# Designing a minibinder against the multidrug resistance operon repressor

The target was the multidrug resistance operon repressor, a bacterial protein that regulates transcription.

Target sequence: MNMVKKTESQAEKVRKGSTGWMFKILCTSLDAEMSRELKHLGLNLGQFAVLMTLSEAEGLTQSEIGKKITMPGYATTRTIDALEEKRFVERRKDDRSRRSHRIYLTEQSRRIVPQLFTIIGKVNEHLLSTLSPKEQKDLVKILTKLVLSRTE

The binder was a 74-residue minibinder with two helices.

Starting design: GLEALLDKIEAHLENAEQQAEYFAAFFGREYRETGDEGKKKEYVEMFRESLAKVIEEFLRKAAAAVEAERRRQQ

In silico complex, binder last:
Amino acid sequence: MNMVKKTESQAEKVRKGSTGWMFKILCTSLDAEMSRELKHLGLNLGQFAVLMTLSEAEGLTQSEIGKKITMPGYATTRTIDALEEKRFVERRKDDRSRRSHRIYLTEQSRRIVPQLFTIIGKVNEHLLSTLSPKEQKDLVKILTKLVLSRTE
Amino acid sequence: GLEALLDKIEAHLENAEQQAEYFAAFFGREYRETGDEGKKKEYVEMFRESLAKVIEEFLRKAAAAVEAERRRQQ
């Protein structure tokens, strides 16, 4: 009975050492802070992901966008529809395939994209704020290694 | 101490550099891809404005860090 107060359970030790659980906690915190900042621009996380993808390369199809951000096809369509309604993106018919559309940023969205870059900087700075600069650099190196192993 | 102050300033600088790299990559591509000279001028101005804001914010954060360290040493 009393020994429970003095030692951490074995299940607790396993959970606290789980890299997957740690990543989940950090991602949840990151998403919450990003959502708060994006709300000031009238955007949600999905819309942000689409705009960031297009800021790197315009003229992607909906399928290509959905694959890049790991978003189901129907959710990708709804997200792009919402962005088009807000006039942040536009669909253009593909010159090489009349059955497909390619997605482009509008002039209105080009004024928002710099603010998205600033929000990313703010959120990242806050997320890492308890780490020393050396720890931050080491973390980025480790995360980069992991990310590269999962992408081409 | 001085080492801690420099570490804070370095972190702020790296954050500012990342934002500037995003701006340069984005507006550079838009500048090259448009054939409209009016839009080229607009993209240059948007880049300048975005960069100026990042620089101003970095300087504000650096000055705040310097002031906080000064008060700690009093």

The site considered here was mostly helical, spanning target residues L54 to E58, L105 to E125 and L131 to K137. Every effect on binding described below was a computed judgement of a predicted interface, and neither structures nor outcomes were measured. The starting design could not be placed on the target with confidence.

## 1. A to S at position 11

Changing the binder's A to S at position 11 made no appreciable difference in silico. Serine added a hydroxyl to a small side chain in helix 1, but neither version had a reliable placement in which to look for a partner. The starting design was retained.

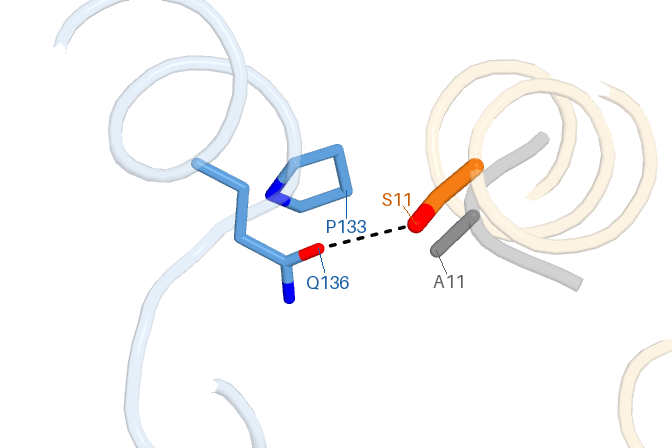
A to S at position 11, with the old side chain in gray, the new one in orange, and target P133 and Q136 in blue. Only one of the repeated predictions is pictured each time, with dashes for its possible hydrogen bonds; only those that persist from model to model count as bonds in the text.

## 2. E to N at position 14 and N to M at position 15

The mutant combining E to N at position 14 with N to M at position 15 performed about as well as the start in silico. Helix 1 lost a negative charge and gained a flexible hydrophobic side chain, yet its placement stayed uncertain. Neither mutation was kept.

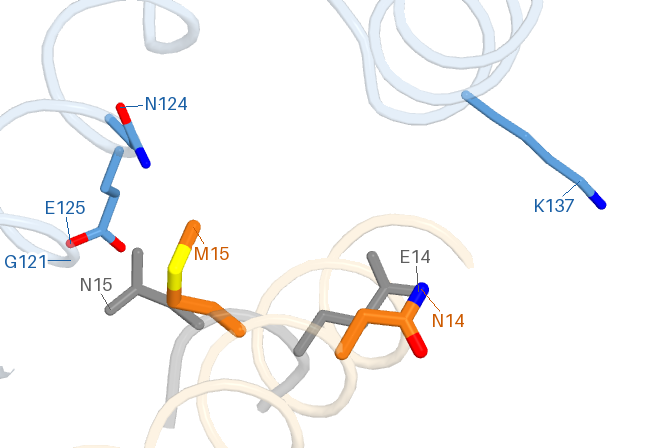
E to N at position 14 and N to M at position 15, with target G121, N124, E125 and K137.

## 3. E to D at position 42

E to D at position 42 was expected to be neutral. Aspartate preserved the charge on helix 2 while shortening the side chain by one carbon. No dependable binding arrangement emerged, and E42 stayed.

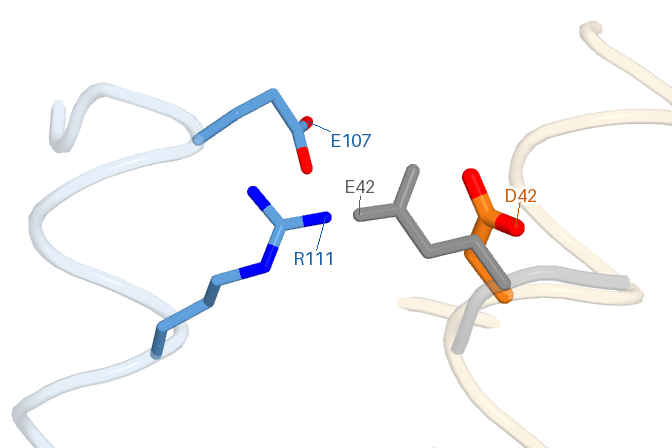
E to D at position 42, with target E107 and R111.

## 4. F to E at position 23 and S to F at position 50

Together, F to E at position 23 and S to F at position 50 were expected to hurt, and both were dropped. Helix 1 traded an aromatic ring for a charge, while helix 2 gained a ring. The loss could not be assigned to either mutation, and there were no trustworthy contacts to explain it.

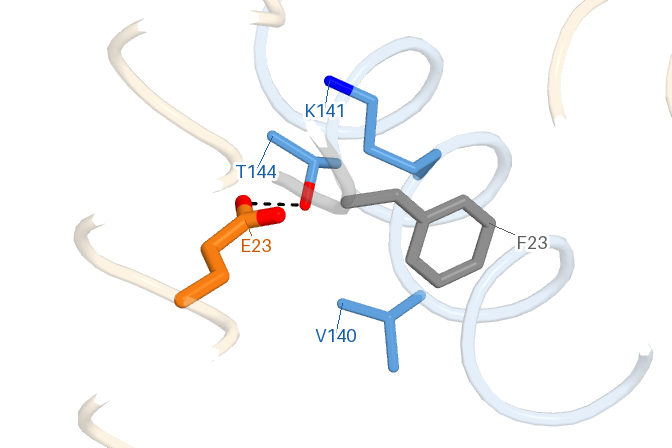
F to E at position 23, with the old binder laid onto the new pose, and target V140, K141 and T144.

## 5. F to Q at position 27 and K to V at position 61

With F to Q at position 27 and K to V at position 61, the binder underperformed the start in silico. A ring in helix 1 became a polar amide, and a charge in helix 2 became a small hydrophobic group. The placement was too uncertain to reveal a cause, and the pair was discarded.

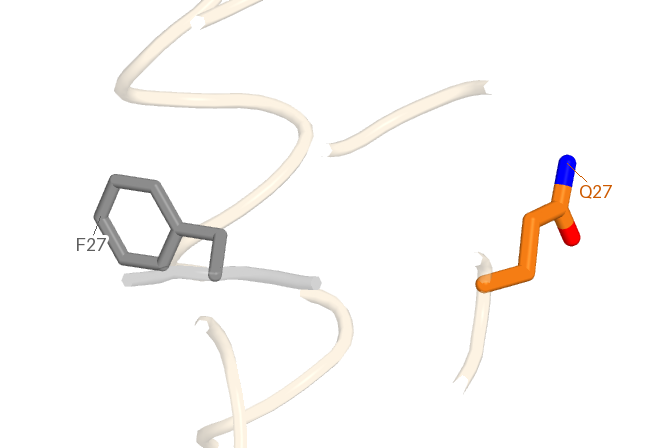
F to Q at position 27, with the old binder laid onto the new pose and no target residue near enough to draw.

## 6. F to K at position 26

F to K at position 26 was expected to give a weaker binder. Replacing an aromatic ring with a charged chain may have removed useful hydrophobic surface from helix 1, although neither model was reliable enough to show this. F26 was retained.

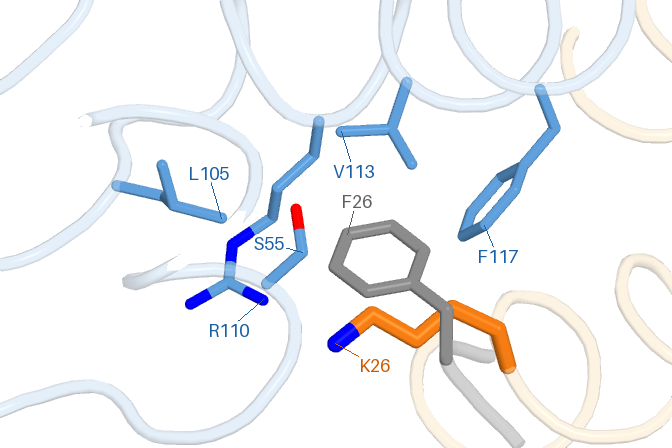
F to K at position 26, with target S55, L105, R110, V113 and F117.

## 7. F to I at position 27

The mutant with F to I at position 27 underperformed in silico and was set aside. Isoleucine is also hydrophobic, so the ring's size or shape may have mattered in helix 1. Contacts remained too uncertain to check that inference.

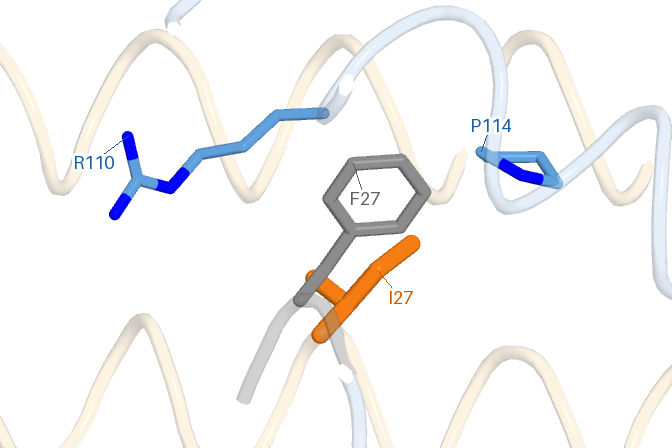
F to I at position 27, with target R110 and P114.

## 8. R to V at position 29 and M to D at position 46

R to V at position 29, paired with M to D at position 46, was expected to hurt. Each helix received a residue that generally favors helical structure less than the one it replaced. That was only a possible cause, since the binder still lacked a settled position. Neither mutation was carried forward.

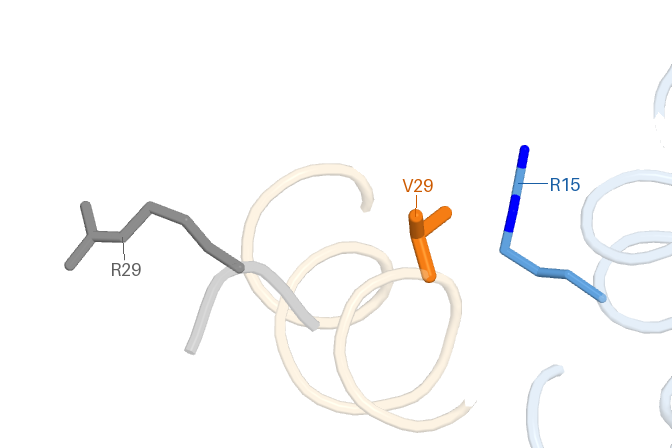
R to V at position 29, with the old binder laid onto the new pose, and target R15.

## 9. E to W at position 10 and A to H at position 11

The mutant carrying E to W at position 10 and A to H at position 11 was expected to be a weaker binder. Both mutations put rings on the same turn of helix 1, but no reliable contacts explained the result. The start remained the best design so far.

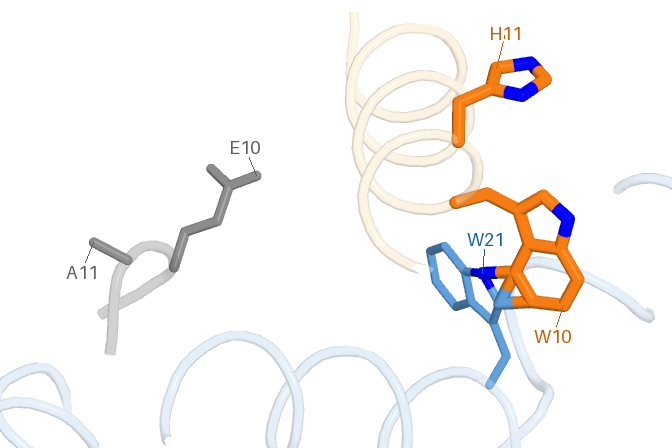
E to W at position 10 and A to H at position 11, with the old binder laid onto the new pose, and target W21.

## 10. E to L at position 14 and Y to R at position 22

With E to L at position 14 and Y to R at position 22, the binder outperformed the start in silico and became the best design so far. Helix 1 now had a credible placement, with L14 against target P133 and K137, and R22 against target F117.

Leucine plausibly suited the proline ring and the hydrocarbon part of lysine, while arginine can lie along an aromatic ring. Because the mutations arrived together, neither could be credited alone.

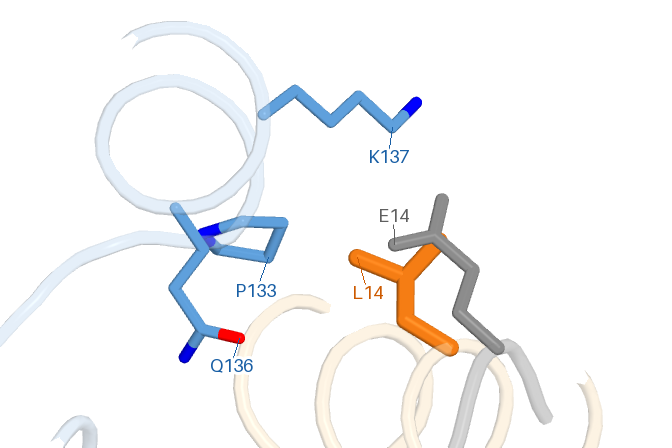
E to L at position 14, with target P133, Q136 and K137.

## 11. A to S at position 11

In this new background, A to S at position 11 was expected to help, and it was kept. Alanine had only grazed target P133 and Q136, whereas serine formed a hydrogen bond to Q136. The same mutation had been neutral in mutant 1, suggesting that the hydroxyl became useful once the helix was held beside a partner.

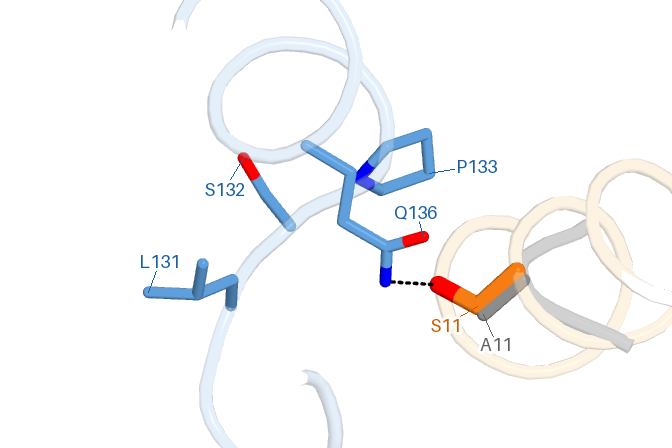
A to S at position 11, with target L131, S132, P133 and Q136.

## 12. F to V at position 26

F to V at position 26 was expected to give a far weaker binder. F26 had nestled among target S55, L105, R110, V113 and F117, and with valine the binder lost its reliable placement. The shorter side chain probably could not fill this pocket. F26 stayed.

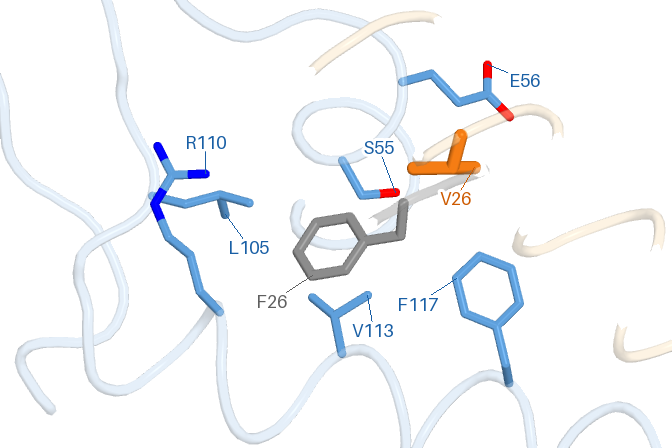
F to V at position 26, with target S55, E56, L105, R110, V113 and F117.

## 13. Q to S at position 19

The mutant with Q to S at position 19 underperformed heavily in silico and was discarded. Q19, in helix 1, had rested against target G121, but the serine version could not be positioned confidently. Glycine leaves room on a helix surface, and serine may have been too short to reach into it.

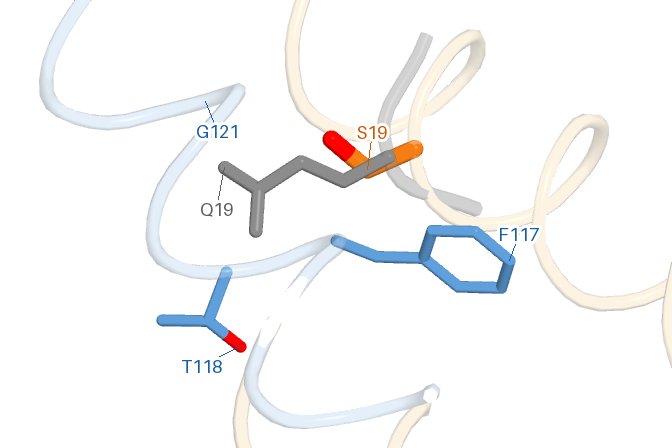
Q to S at position 19, with the mutant laid onto the earlier design's pose, and target F117, T118 and G121.

## 14. F to I at position 26

F to I at position 26 was expected to hurt greatly and was not kept. Without the ring that had met target S55, L105, R110, V113 and F117, the placement again became uncertain. Lysine, valine and isoleucine had all fallen short, suggesting that this pocket called for a large, flat side chain as well as a hydrophobic one.

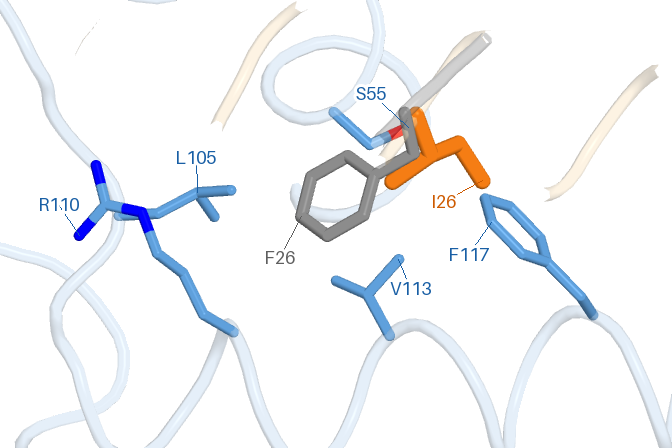
F to I at position 26, with the mutant laid onto the earlier design's pose, and target S55, L105, R110, V113 and F117.

## 15. F to L at position 23

Changing F to L at position 23 gave a mutant that outperformed the best design so far in silico and replaced it. Leucine in helix 1 touched target P114 and F117, just as phenylalanine had. In helix 2, binder S50 gained contact with target P114, while binder K61 stopped resting against target E125. The smaller side chain may have let the helices settle more comfortably around P114.

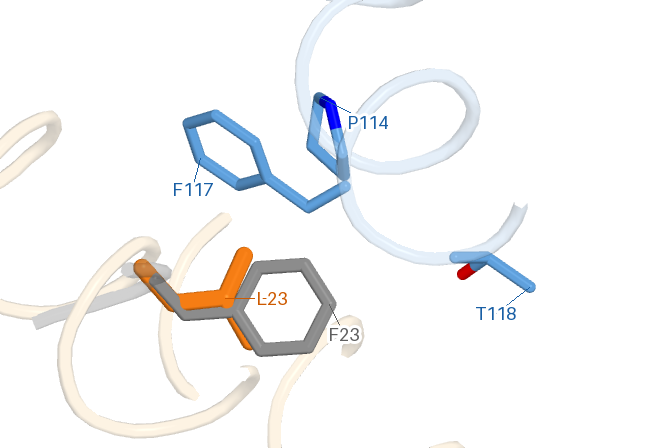
F to L at position 23, with target P114, F117 and T118.

## 16. E to L at position 30

E to L at position 30 was expected to make a stronger binder and was carried forward. E30, in helix 1, had formed a salt bridge with target R110, but also sat near the like charge of target E58. Leucine gave up the bridge while still lying against R110.

Elsewhere, binder R29 gained contact with target E58, binder Y43 exchanged packing against target R110 for a hydrogen bond to it, and binder K61 again leaned on target E125. Relief of repulsion, with these adjustments, plausibly outweighed the lost bridge.

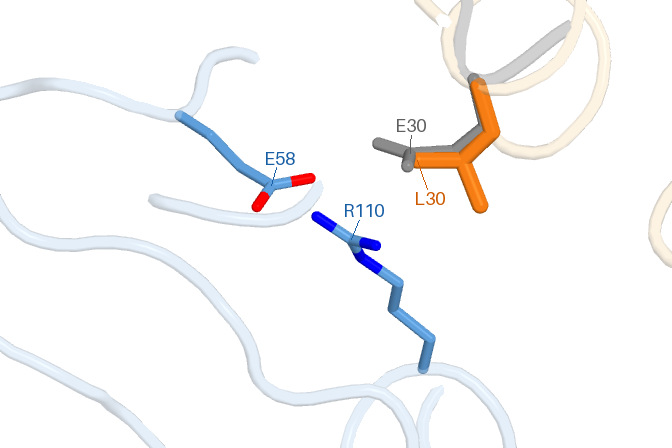
E to L at position 30, with target E58 and R110.

## 17. Q to Y at position 19

The mutant with Q to Y at position 19 underperformed by a wide margin in silico, so Q19 stayed. Where glutamine had touched target G121, tyrosine lay against target F117 and T118 and formed hydrogen bonds to T118 and the P114 backbone.

However, binder N15 lost its hydrogen bond to the backbone of target G121, and binder K61 lost its packing against target E125. The bulky ring may have made its own contacts at the expense of the surrounding fit. Taken with serine, this pointed to a narrow size preference.

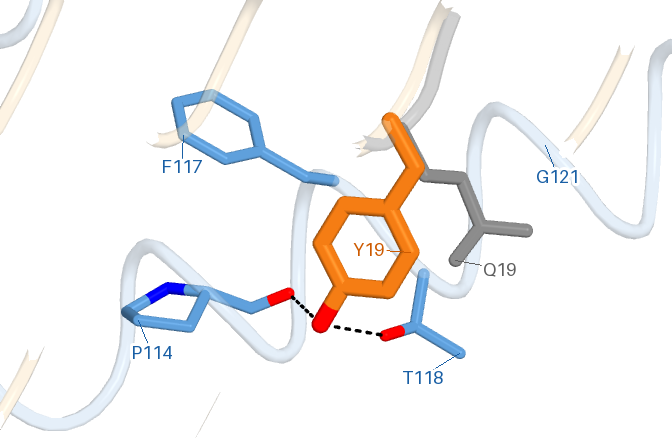
Q to Y at position 19, with target P114, F117, T118 and G121.

## 18. H to Y at position 12

H to Y at position 12 was expected neither to help nor to hurt. Histidine in helix 1 had formed a hydrogen bond to target E125, whereas tyrosine rested against that residue. The exchange appeared roughly even, and H12 was retained.

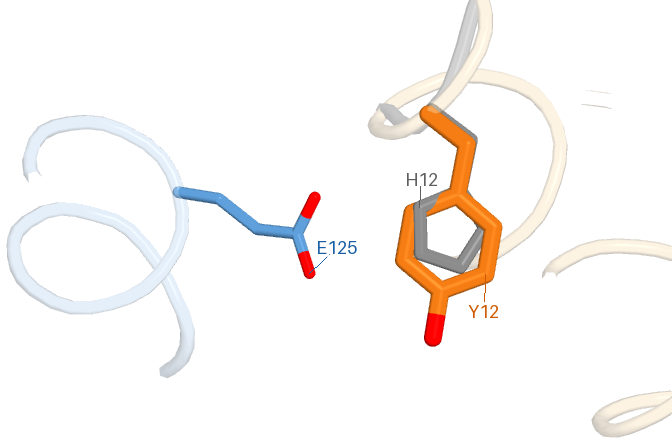
H to Y at position 12, with target E125.

## What the target wants from a binder

Mutant 16 was the best design overall, with a confidently predicted interface, and it far outperformed the start in silico. It carried A to S at position 11, E to L at position 14, Y to R at position 22, F to L at position 23 and E to L at position 30.

Final design: GLEALLDKIESHLLNAEQQAERLAAFFGRLYRETGDEGKKKEYVEMFRESLAKVIEEFLRKAAAAVEAERRRQQ

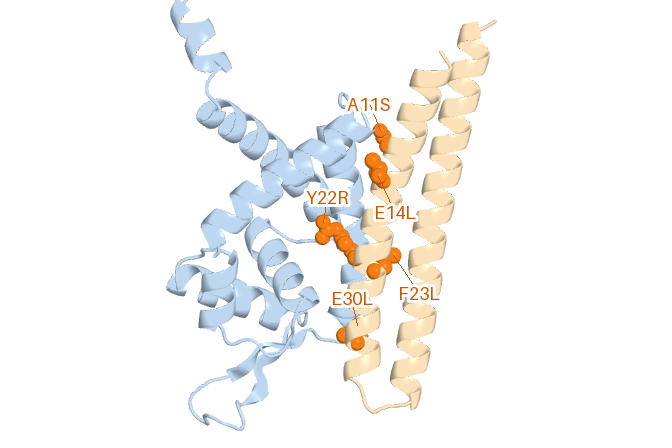
The whole final complex, with the target in pale blue, the binder in pale orange and side chains that differ from the start as orange spheres.

The predictions favored an interface carried mainly by helix 1. At its core, the binder's aromatic F26 sat among target S55, L105, R110, V113 and F117, while binder R22, L23 and F27 covered the patch formed by target P114 and F117. Leucine was preferred to a ring at position 23, and to an acid at position 30, near target E58.

Earlier in the helix, the favored design set hydrophobic L14 against target P133 and K137, the small hydroxyl of S11 against target Q136, and the amides N15 and Q19 against target G121. Position 12 accepted histidine or tyrosine. Modelled salt bridges joined binder E10, R29, K39, E42 and K61 to target K137, E58, E107, R111 and E125, respectively, though their individual value was not established.

The predictions argued against replacing the rings at binder positions 26 and 27, putting a much smaller or bulkier side chain at position 19, and keeping a negative charge beside target E58.